# Designing a minibinder against an EAL domain protein

A tyrosine on one helix of the target, an EAL domain-containing protein from Radiobacillus, lies where both helices of a 73-residue minibinder meet its surface. All structures and outcomes here are computed by prediction, not measured in an assay.

Target sequence: MPIRKLIRDRHYFHHFQPVFDLQAGKRIGFEVLLRAEEYDSPELVFSEARHAKRLYELDSGSIQKAIQTYMDVGLGGKEDYLFLNVFPSTILNPDFRSFLSEIMTETNLNSQLVIFEISETESVENLDIFREQINELRKLGFQFAIDDVGKGYSNLPYIIELKPDYVKLDQYFARDIQFSKEKQRMVSYFIHYCNELHVQLVLEGLETTSEVDTATSLGIPLGQGFILGEPKQIKELA

Starting binder: RRKFDFDRFVEFLAEILEDLAALRRRLKDSSDGDGDVSEELRRNIAFLASLFVGIAAIMAKQMEKEAEEEKEQ

Predicted starting complex, target first:
């Protein structure tokens, strides 16, 4: 299916992956993940939309459809958080704030339950302008996460600049953490850093009970991974 | 809220410097070795160095805040 037709007809859907409070052993919400049957990955869908210069339409449309799907099954009243991926260019689009306001009014979802995960795959040319747009959305009640911390070399400085509510630590740190004193020390330093900044840490990619047990004993507050629940369509979770 | 524990963050900085030194030695020893090991070591060094800068910035900001509060008394 051509990317323009997929976008026009909204021929995509979403999986919802649970996010857990590791200390309490309790689900706090879901990360929403784009799916398209004829595409091998969501990354390919977004890449083709970017090449076609339709990224905003895909990203904003996906956000709207995800929220509508989530609210249609009645989960919105249960105080679960909804983690929604977003590109910096979507946040910078001048139409986005009014678009979100309409969605939240139509669905009655409390904006404080929505956490936008800012994609690392787009660079930000003007951080001051970007920070201003984030702050405007924060005034509407939305929360923010910085994704993929530790995947590459350099998104730690943005934590101080953007003051997100959450940071998501890359699965590199979860993999075999029970066997790596080095990873355990790095994560412990990062936990204290996040705690001082009043930022909630989410560890991604947990695959084994031993990884979860180690992460929990280190004091990691939030986690996600297939061992805690695989991404599924919302009807399979209701 | 709990009090800012300046001494604990000093301890973290000292530990990070020791870890950085150890990782740097391992990276030098692996220069002819496995490329994947070298990439992992460089990633860990960069992460810890960035974290060192971040912790130092928190400490500096805390001292500035305390100085302003004293002037307002």
């Amino acid at each position: 299916m051509p990317i323009r037709k997929l976008i026009r007809d909204r021929h995509y859907f979403h999986h919802f992956q649970p996010v857990f409070d590791l200390q309490a052993g309790k689900r706090i919400g879901f990360e929403v993940l784009l799916r398209a049957e004829e595409y091998d990955s969501p990354e390919l869908v977004f890449s083709e939309a970017r090449h076609a210069k339709r990224l905003y339409e895909l990203d904003s449309g996906s956000i709207q459809k995800a929220i509508q799907t989530y609210m249609d099954v009645g989960l919105g009243g249960k105080e679960d958080y909804l983690f929604l991926n977003v590109f910096p260019s979507t946040i910078l689009n001048p139409d986005f704030r009014s678009f979100l306001s309409e969605i939240m009014t139509e669905t009655n979802l409390n904006s404080q339950l929505v956490i936008f995960e800012i994609s690392e795959t787009e660079s930000v040319e003007n951080l001051d302008i970007f920070r201003e747009q984030i702050n405007e959305l924060r005034k509407l009640g939305f929360q923010f996460a910085i994704d993929d911390v530790g995947k590459g070399y350099s998104n730690l400085p943005y934590i101080i600049e953007l003051k997100p509510d959450y940071v998501k630590l890359d699965q590199y740190f979860a993999r075999d953490i029970q066997f790596s004193k080095e990873k355990q020390r790095m994560v412990s330093y990062f936990i204290h850093y996040c705690n001082e900044l009043h930022v909630q840490l989410v560890l991604e990619g947990l695959e084994t009970t031993s990884e979860v047990d180690t992460a929990t004993s280190l004091g990691i507050p939030l986690g996600q991974g297939f061992i805690l629940g695989e991404p599924k369509q919302i009807k399979e979770l209701a | 809220r709990r009090k800012f524990d300046f001494d604990r963050f000093v301890e973290f900085l000292a530990e990070i410097l020791e870890d950085l030194a150890a990782l740097r030695r391992r990276l030098k020893d692996s220069s002819d070795g496995d490329g994947d090991v070298s990439e992992e070591l460089r990633r860990n060094i960069a992460f810890l160095a960035s974290l060192f800068v971040g912790i130092a910035a928190i400490m500096a900001k805390q001292m500035e805040k305390e100085a302003e509060e004293e002037k307002e008394q």

That tyrosine is Tyr189. Below, residues numbered above 73 belong to the target and the rest to the binder. Each variant is compared with the parent sequence, the best design so far.

## Ile16Tyr + Phe47Leu

Ile16, in the first helix, rests on Tyr189. Phe47, in the second, sits in a hydrophobic pocket formed by Gly150, Leu169, Phe173, Met186 and Phe190. Would this variant bind more weakly than the parent sequence, or more strongly?

Prediction: More weakly, most likely. Leu47 keeps the same neighbors, but Tyr16 moves to Glu182 and Met186, and the binder shifts. Either substitution could be responsible.

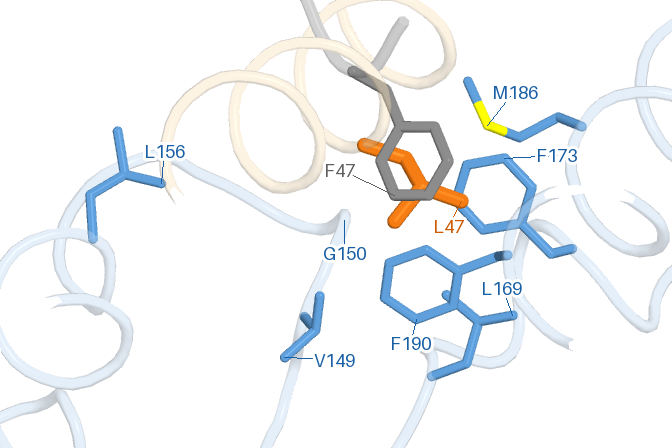
Phe47Leu near the target's Leu169, Phe173 and Phe190, with the old side chain gray, the new one orange and target residues blue. Here and below, any dashes link polar atoms that lie close in one sampled model; the text goes by what most predictions agree on, which may be fewer bonds.

## Phe47Trp

Now the pocket phenylalanine alone changes, to a larger aromatic. Does this improve binding?

Prediction: No, a regression. Trp47 keeps the pocket contacts and adds Val149, so its bulk may simply fit less comfortably.

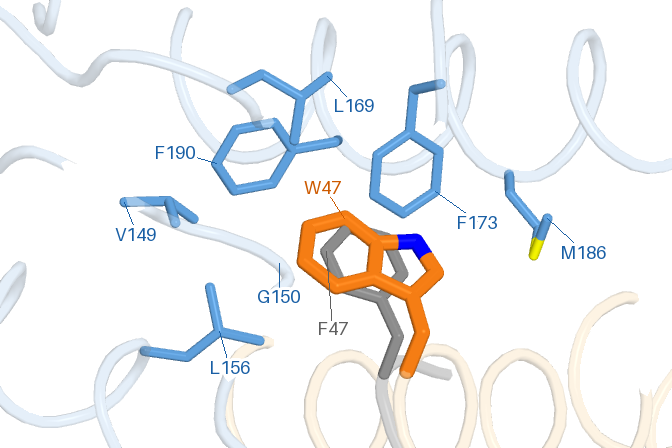
Phe47Trp among the target's Val149, Leu169, Phe173 and Phe190.

## Ala46Asn

Ala46, in the second helix, lies against Tyr153 in a target loop. Gain, loss or wash?

Prediction: Gain. Asn46 keeps Tyr153 and hydrogen-bonds to the Ser154 backbone. Ser50 also bonds to the Leu156 backbone, and Val53 reaches Pro157, though Phe47 leaves Gly150. An amide plausibly suits a loop with exposed backbone groups. This variant becomes the parent sequence.

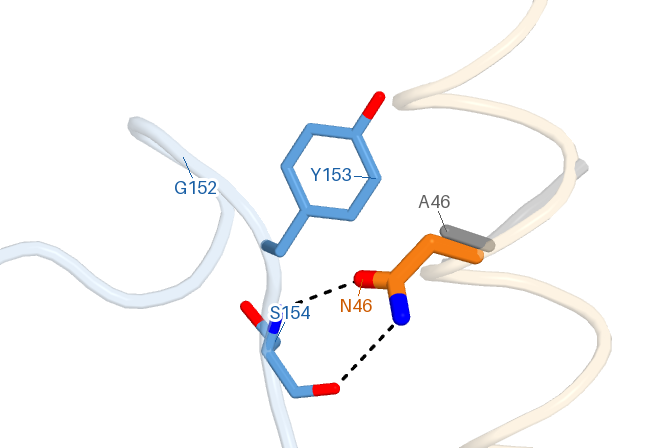
Ala46Asn beside the target's Gly152, Tyr153 and Ser154.

## Arg8Lys

Arg8, in the first helix, has no lasting contact with the target. Would one anticipate poorer binding with lysine?

Prediction: No, comparable binding. Lys8 touches His192, but exchanging positive side chains at the rim seems to matter little. The parent sequence stays.

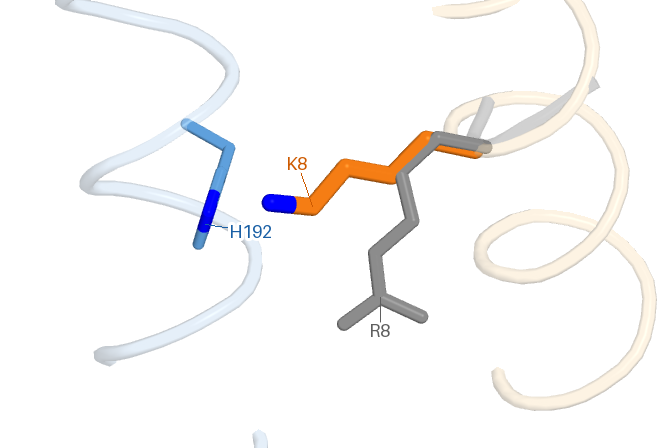
Arg8Lys near the target's His192.

## Phe47Arg

In the current parent sequence, Phe47 contacts Leu156, Leu169, Phe173, Met186 and Phe190. Does arginine here enhance affinity?

Prediction: No, it is greatly diminished. No reliable binding arrangement emerges, probably because burying a charge among hydrophobic residues is costly.

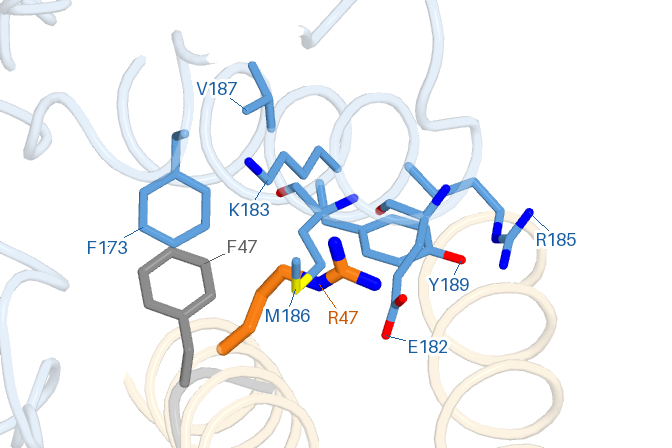
Phe47Arg, overlaid on the parent sequence's pose, near the target's Phe173, Glu182 and Met186.

## Phe4Leu + Ser50Asn

Phe4, in the binder's opening loop, leans on Glu196. Ser50, in the second helix, touches Leu156 and bonds to its backbone. Is binding preserved?

Prediction: No, it is reduced. Leu4 makes no stable contact, and Asn50 touches Leu156 without the bond. The Asn46 bond and Leu51's contact with Leu156 also go. The longer side chain may unsettle the loop contacts, but Leu4 could contribute too.

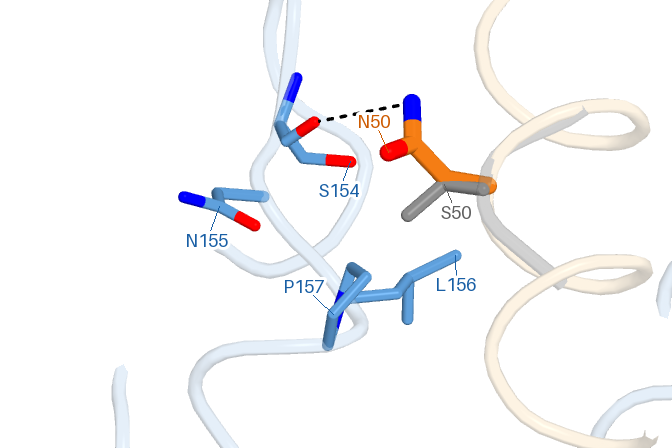
Ser50Asn beside the target's Ser154, Asn155, Leu156 and Pro157.

## Phe12Tyr + Glu40Lys

Phe12, in the first helix, lies against Tyr189 and His192. Glu40, in the second, touches and hydrogen-bonds to Tyr172. Weaker binding, or stronger?

Prediction: Much weaker, most likely. The model cannot place the binder with confidence. Lysine cannot accept a hydrogen bond as glutamate does, a plausible cause, although Tyr12's effect cannot be separated.

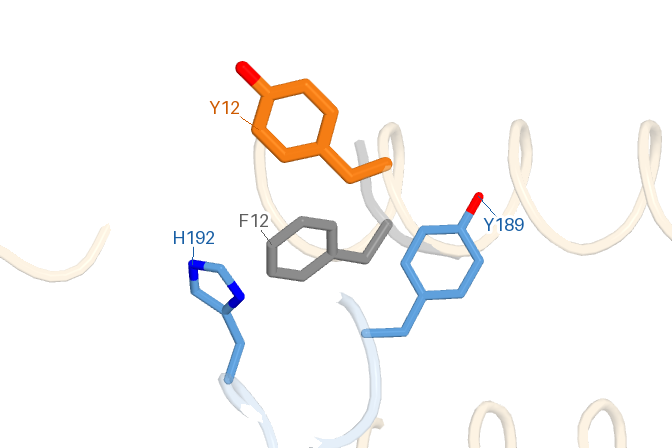
Phe12Tyr, overlaid on the parent sequence's pose, beside the target's Tyr189 and His192.

## Glu39Asp + Asn44Met

Both sit in the second helix. Glu39 grazes Tyr153, while Asn44 touches Met186 and hydrogen-bonds to Tyr172 and Glu182. Is this variant an improvement?

Prediction: No, a large regression. Asp39 has no lasting contact, and Met44 keeps only Met186. Losing the amide's hydrogen bonds is the likelier cause, though the pair changes together.

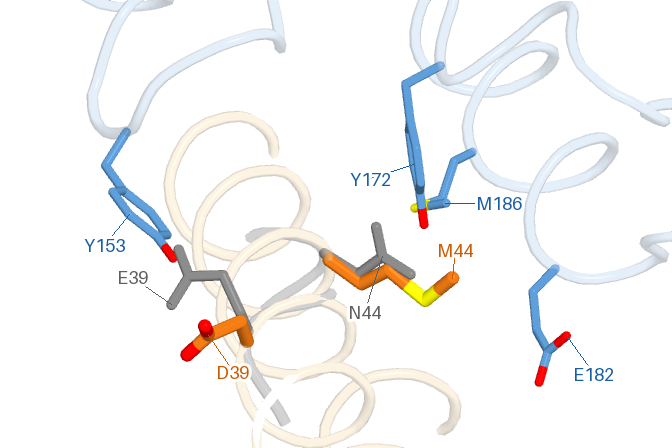
Asn44Met and Glu39Asp with the target's Tyr153, Tyr172, Glu182 and Met186.

## Arg43Lys

Arg43, in the second helix, rests on Tyr153 and bonds to the Lys151 backbone. Gain, loss or wash?

Prediction: Wash. Lys43 keeps both interactions and adds Gly152, apparently doing the same job. It is not carried forward.

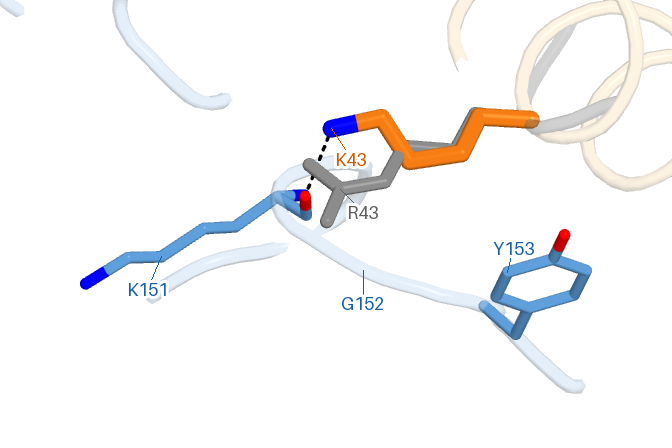
Arg43Lys beside the target's Lys151, Gly152 and Tyr153.

## Phe47Pro

Proline replaces the ring that fills the hydrophobic pocket. Would one anticipate poorer binding?

Prediction: Yes, far weaker binding. No dependable complex is modelled. Proline probably leaves the pocket empty and, lacking a backbone NH, disturbs the helix.

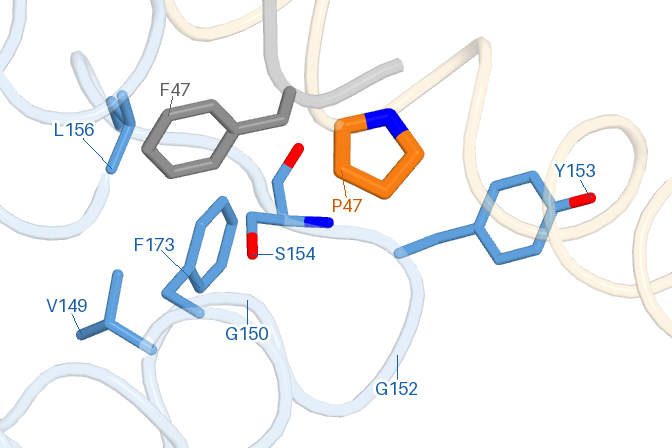
Phe47Pro, overlaid on the parent sequence's pose, near the target's Tyr153, Leu156 and Phe173.

## Phe9Asn + Phe47Ser

Phe9, in the first helix, contacts His192 and Glu196, while Phe47 occupies the pocket. Do two small polar replacements enhance affinity?

Prediction: No, it is sharply diminished. The binder's placement becomes uncertain. Given the other results at position 47, an unfilled pocket is the main suspect, though Asn9 may add to the loss.

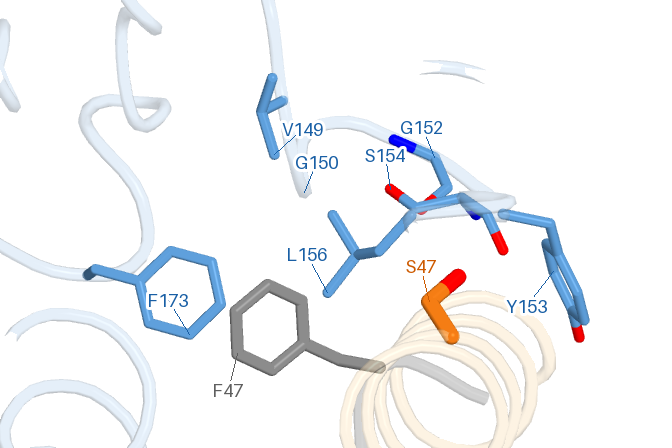
Phe47Ser, overlaid on the parent sequence's pose, near the target's Gly150, Leu156 and Phe173.

## Glu40Leu

This time Glu40, the hydrogen-bond partner of Tyr172, changes alone. Is binding preserved?

Prediction: No, it is severely reduced. The model finds no convincing complex. Like lysine, leucine has no side-chain acceptor, which suggests that the Tyr172 bond is an anchor.

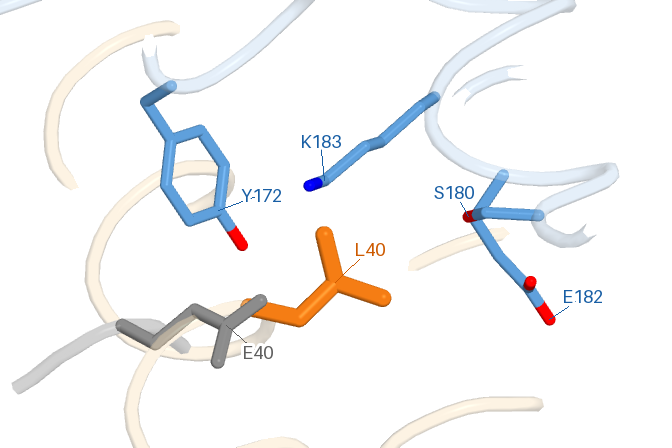
Glu40Leu, overlaid on the parent sequence's pose, near the target's Tyr172, Glu182 and Lys183.

## Phe4Tyr + Phe47Trp

Phe4 touches Glu196 and Phe47 fills the pocket, and both become larger aromatics. Weaker binding, or stronger?

Prediction: Much weaker, most likely. Tyr4 loses Glu196, while Trp47 reaches Val149 and Gly150 but leaves Leu156. Arg43 gains a salt bridge to Asp170, yet Asn46 and Ser50 lose their bonds to the target backbone and Leu51 leaves Tyr189. Tryptophan may push the helix out of place, with Tyr4's share unknown.

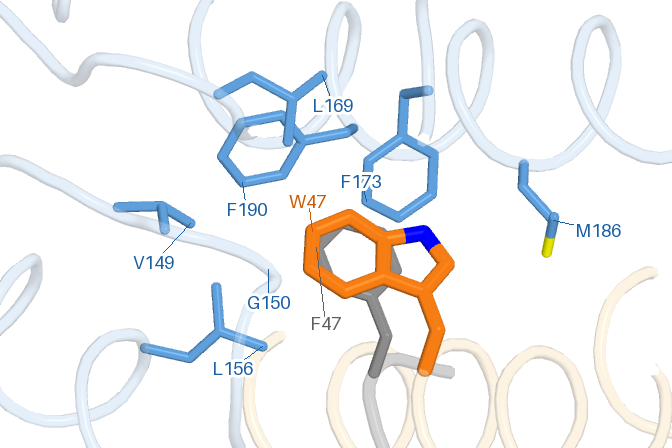
Phe47Trp among the target's Val149, Gly150, Leu156 and Phe173.

## Phe12Ile + Arg43Gln

Phe12 rests on Tyr189 and His192. Arg43 touches Tyr153 and bonds to the Lys151 backbone. Does this variant improve binding?

Prediction: Yes, an improvement. Ile12 keeps both neighbors, and Gln43 lies against Gly152 and Tyr153 without the bond. Glu39 settles onto Tyr153 and Phe47 regains Gly150, while Asn44 loses its Glu182 bond. Smaller side chains may let the helices seat better, but neither earns the credit alone. This variant becomes the parent sequence.

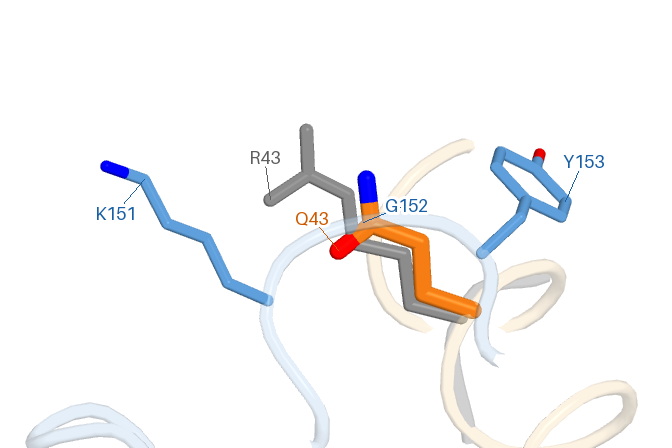
Arg43Gln beside the target's Lys151, Gly152 and Tyr153.

## Gly54Ala

Gly54, in the second helix, only brushes Pro157 and Tyr193. Gain, loss or wash?

Prediction: Wash. Ala54 contacts Leu156, Pro157 and Tyr193, Phe9 reaches Tyr193, and Asn44 regains its Glu182 bond. The contacts do not explain the lack of benefit. Glycine stays.

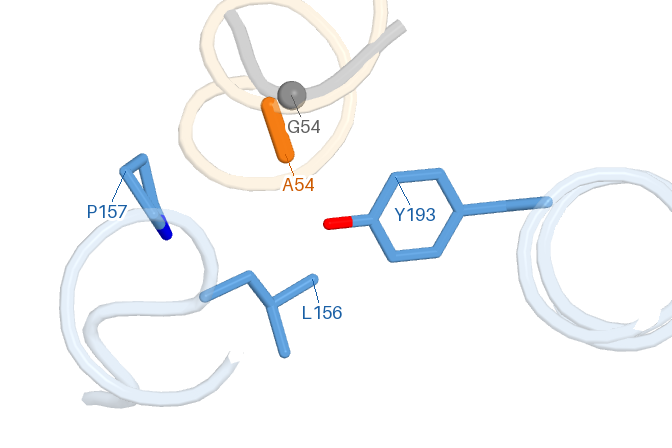
Gly54Ala among the target's Leu156, Pro157 and Tyr193.

## Phe9Ser + Glu15Asp

In the first helix, Phe9 touches His192 and Glu196, and Glu15 touches Tyr189. Would one anticipate poorer binding?

Prediction: No, comparable binding. Ser9 hydrogen-bonds to His192, Arg8 also reaches it, and Asp15 keeps Tyr189. These may offset the missing ring and the loss of Ser50's bond and Glu39's Tyr153 contact. The parent sequence stays.

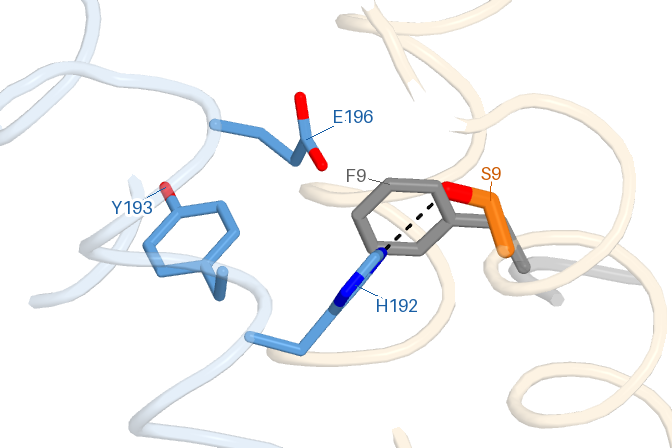
Phe9Ser near the target's His192, Tyr193 and Glu196.

## What this target wants

The best design carries Phe12Ile + Arg43Gln + Ala46Asn and is predicted to bind better than the start, with a confidently modelled interface.

Final binder: RRKFDFDRFVEILAEILEDLAALRRRLKDSSDGDGDVSEELRQNINFLASLFVGIAAIMAKQMEKEAEEEKEQ

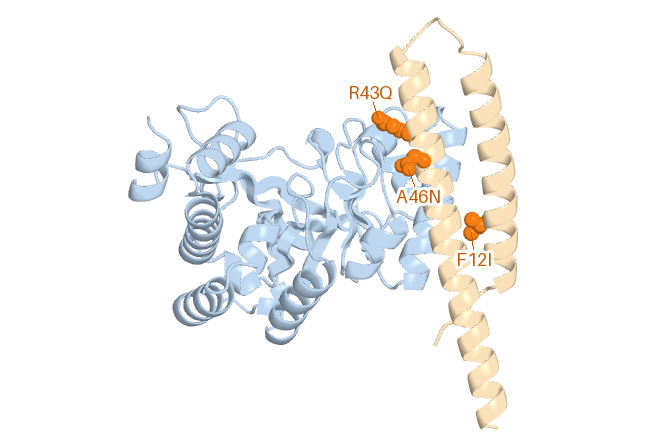
The final complex, with the target pale blue, the binder pale orange and the substituted side chains as orange spheres.

The predictions favor phenylalanine at binder position 47, in the pocket around Leu169, Phe173, Met186 and Phe190. Beside it they favor polar partners: Glu40 and probably Asn44 for Tyr172, Asn46 for the Ser154 backbone, and, less certainly, Ser50 for the Leu156 backbone.

Ile12 and Gln43 are favored as a pair. Ile16, Leu48, Leu51 and Ile58 supply hydrophobic contact along the target helix bearing Tyr189, while Asp19 and Arg26 form salt bridges with Arg185 and Glu182, though none of these is tested alone. Positions 8, 9, 15 and 54 appear to allow some variation.

The predictions argue against making position 47 larger, smaller or charged, and against removing the hydrogen-bond partners of Tyr172.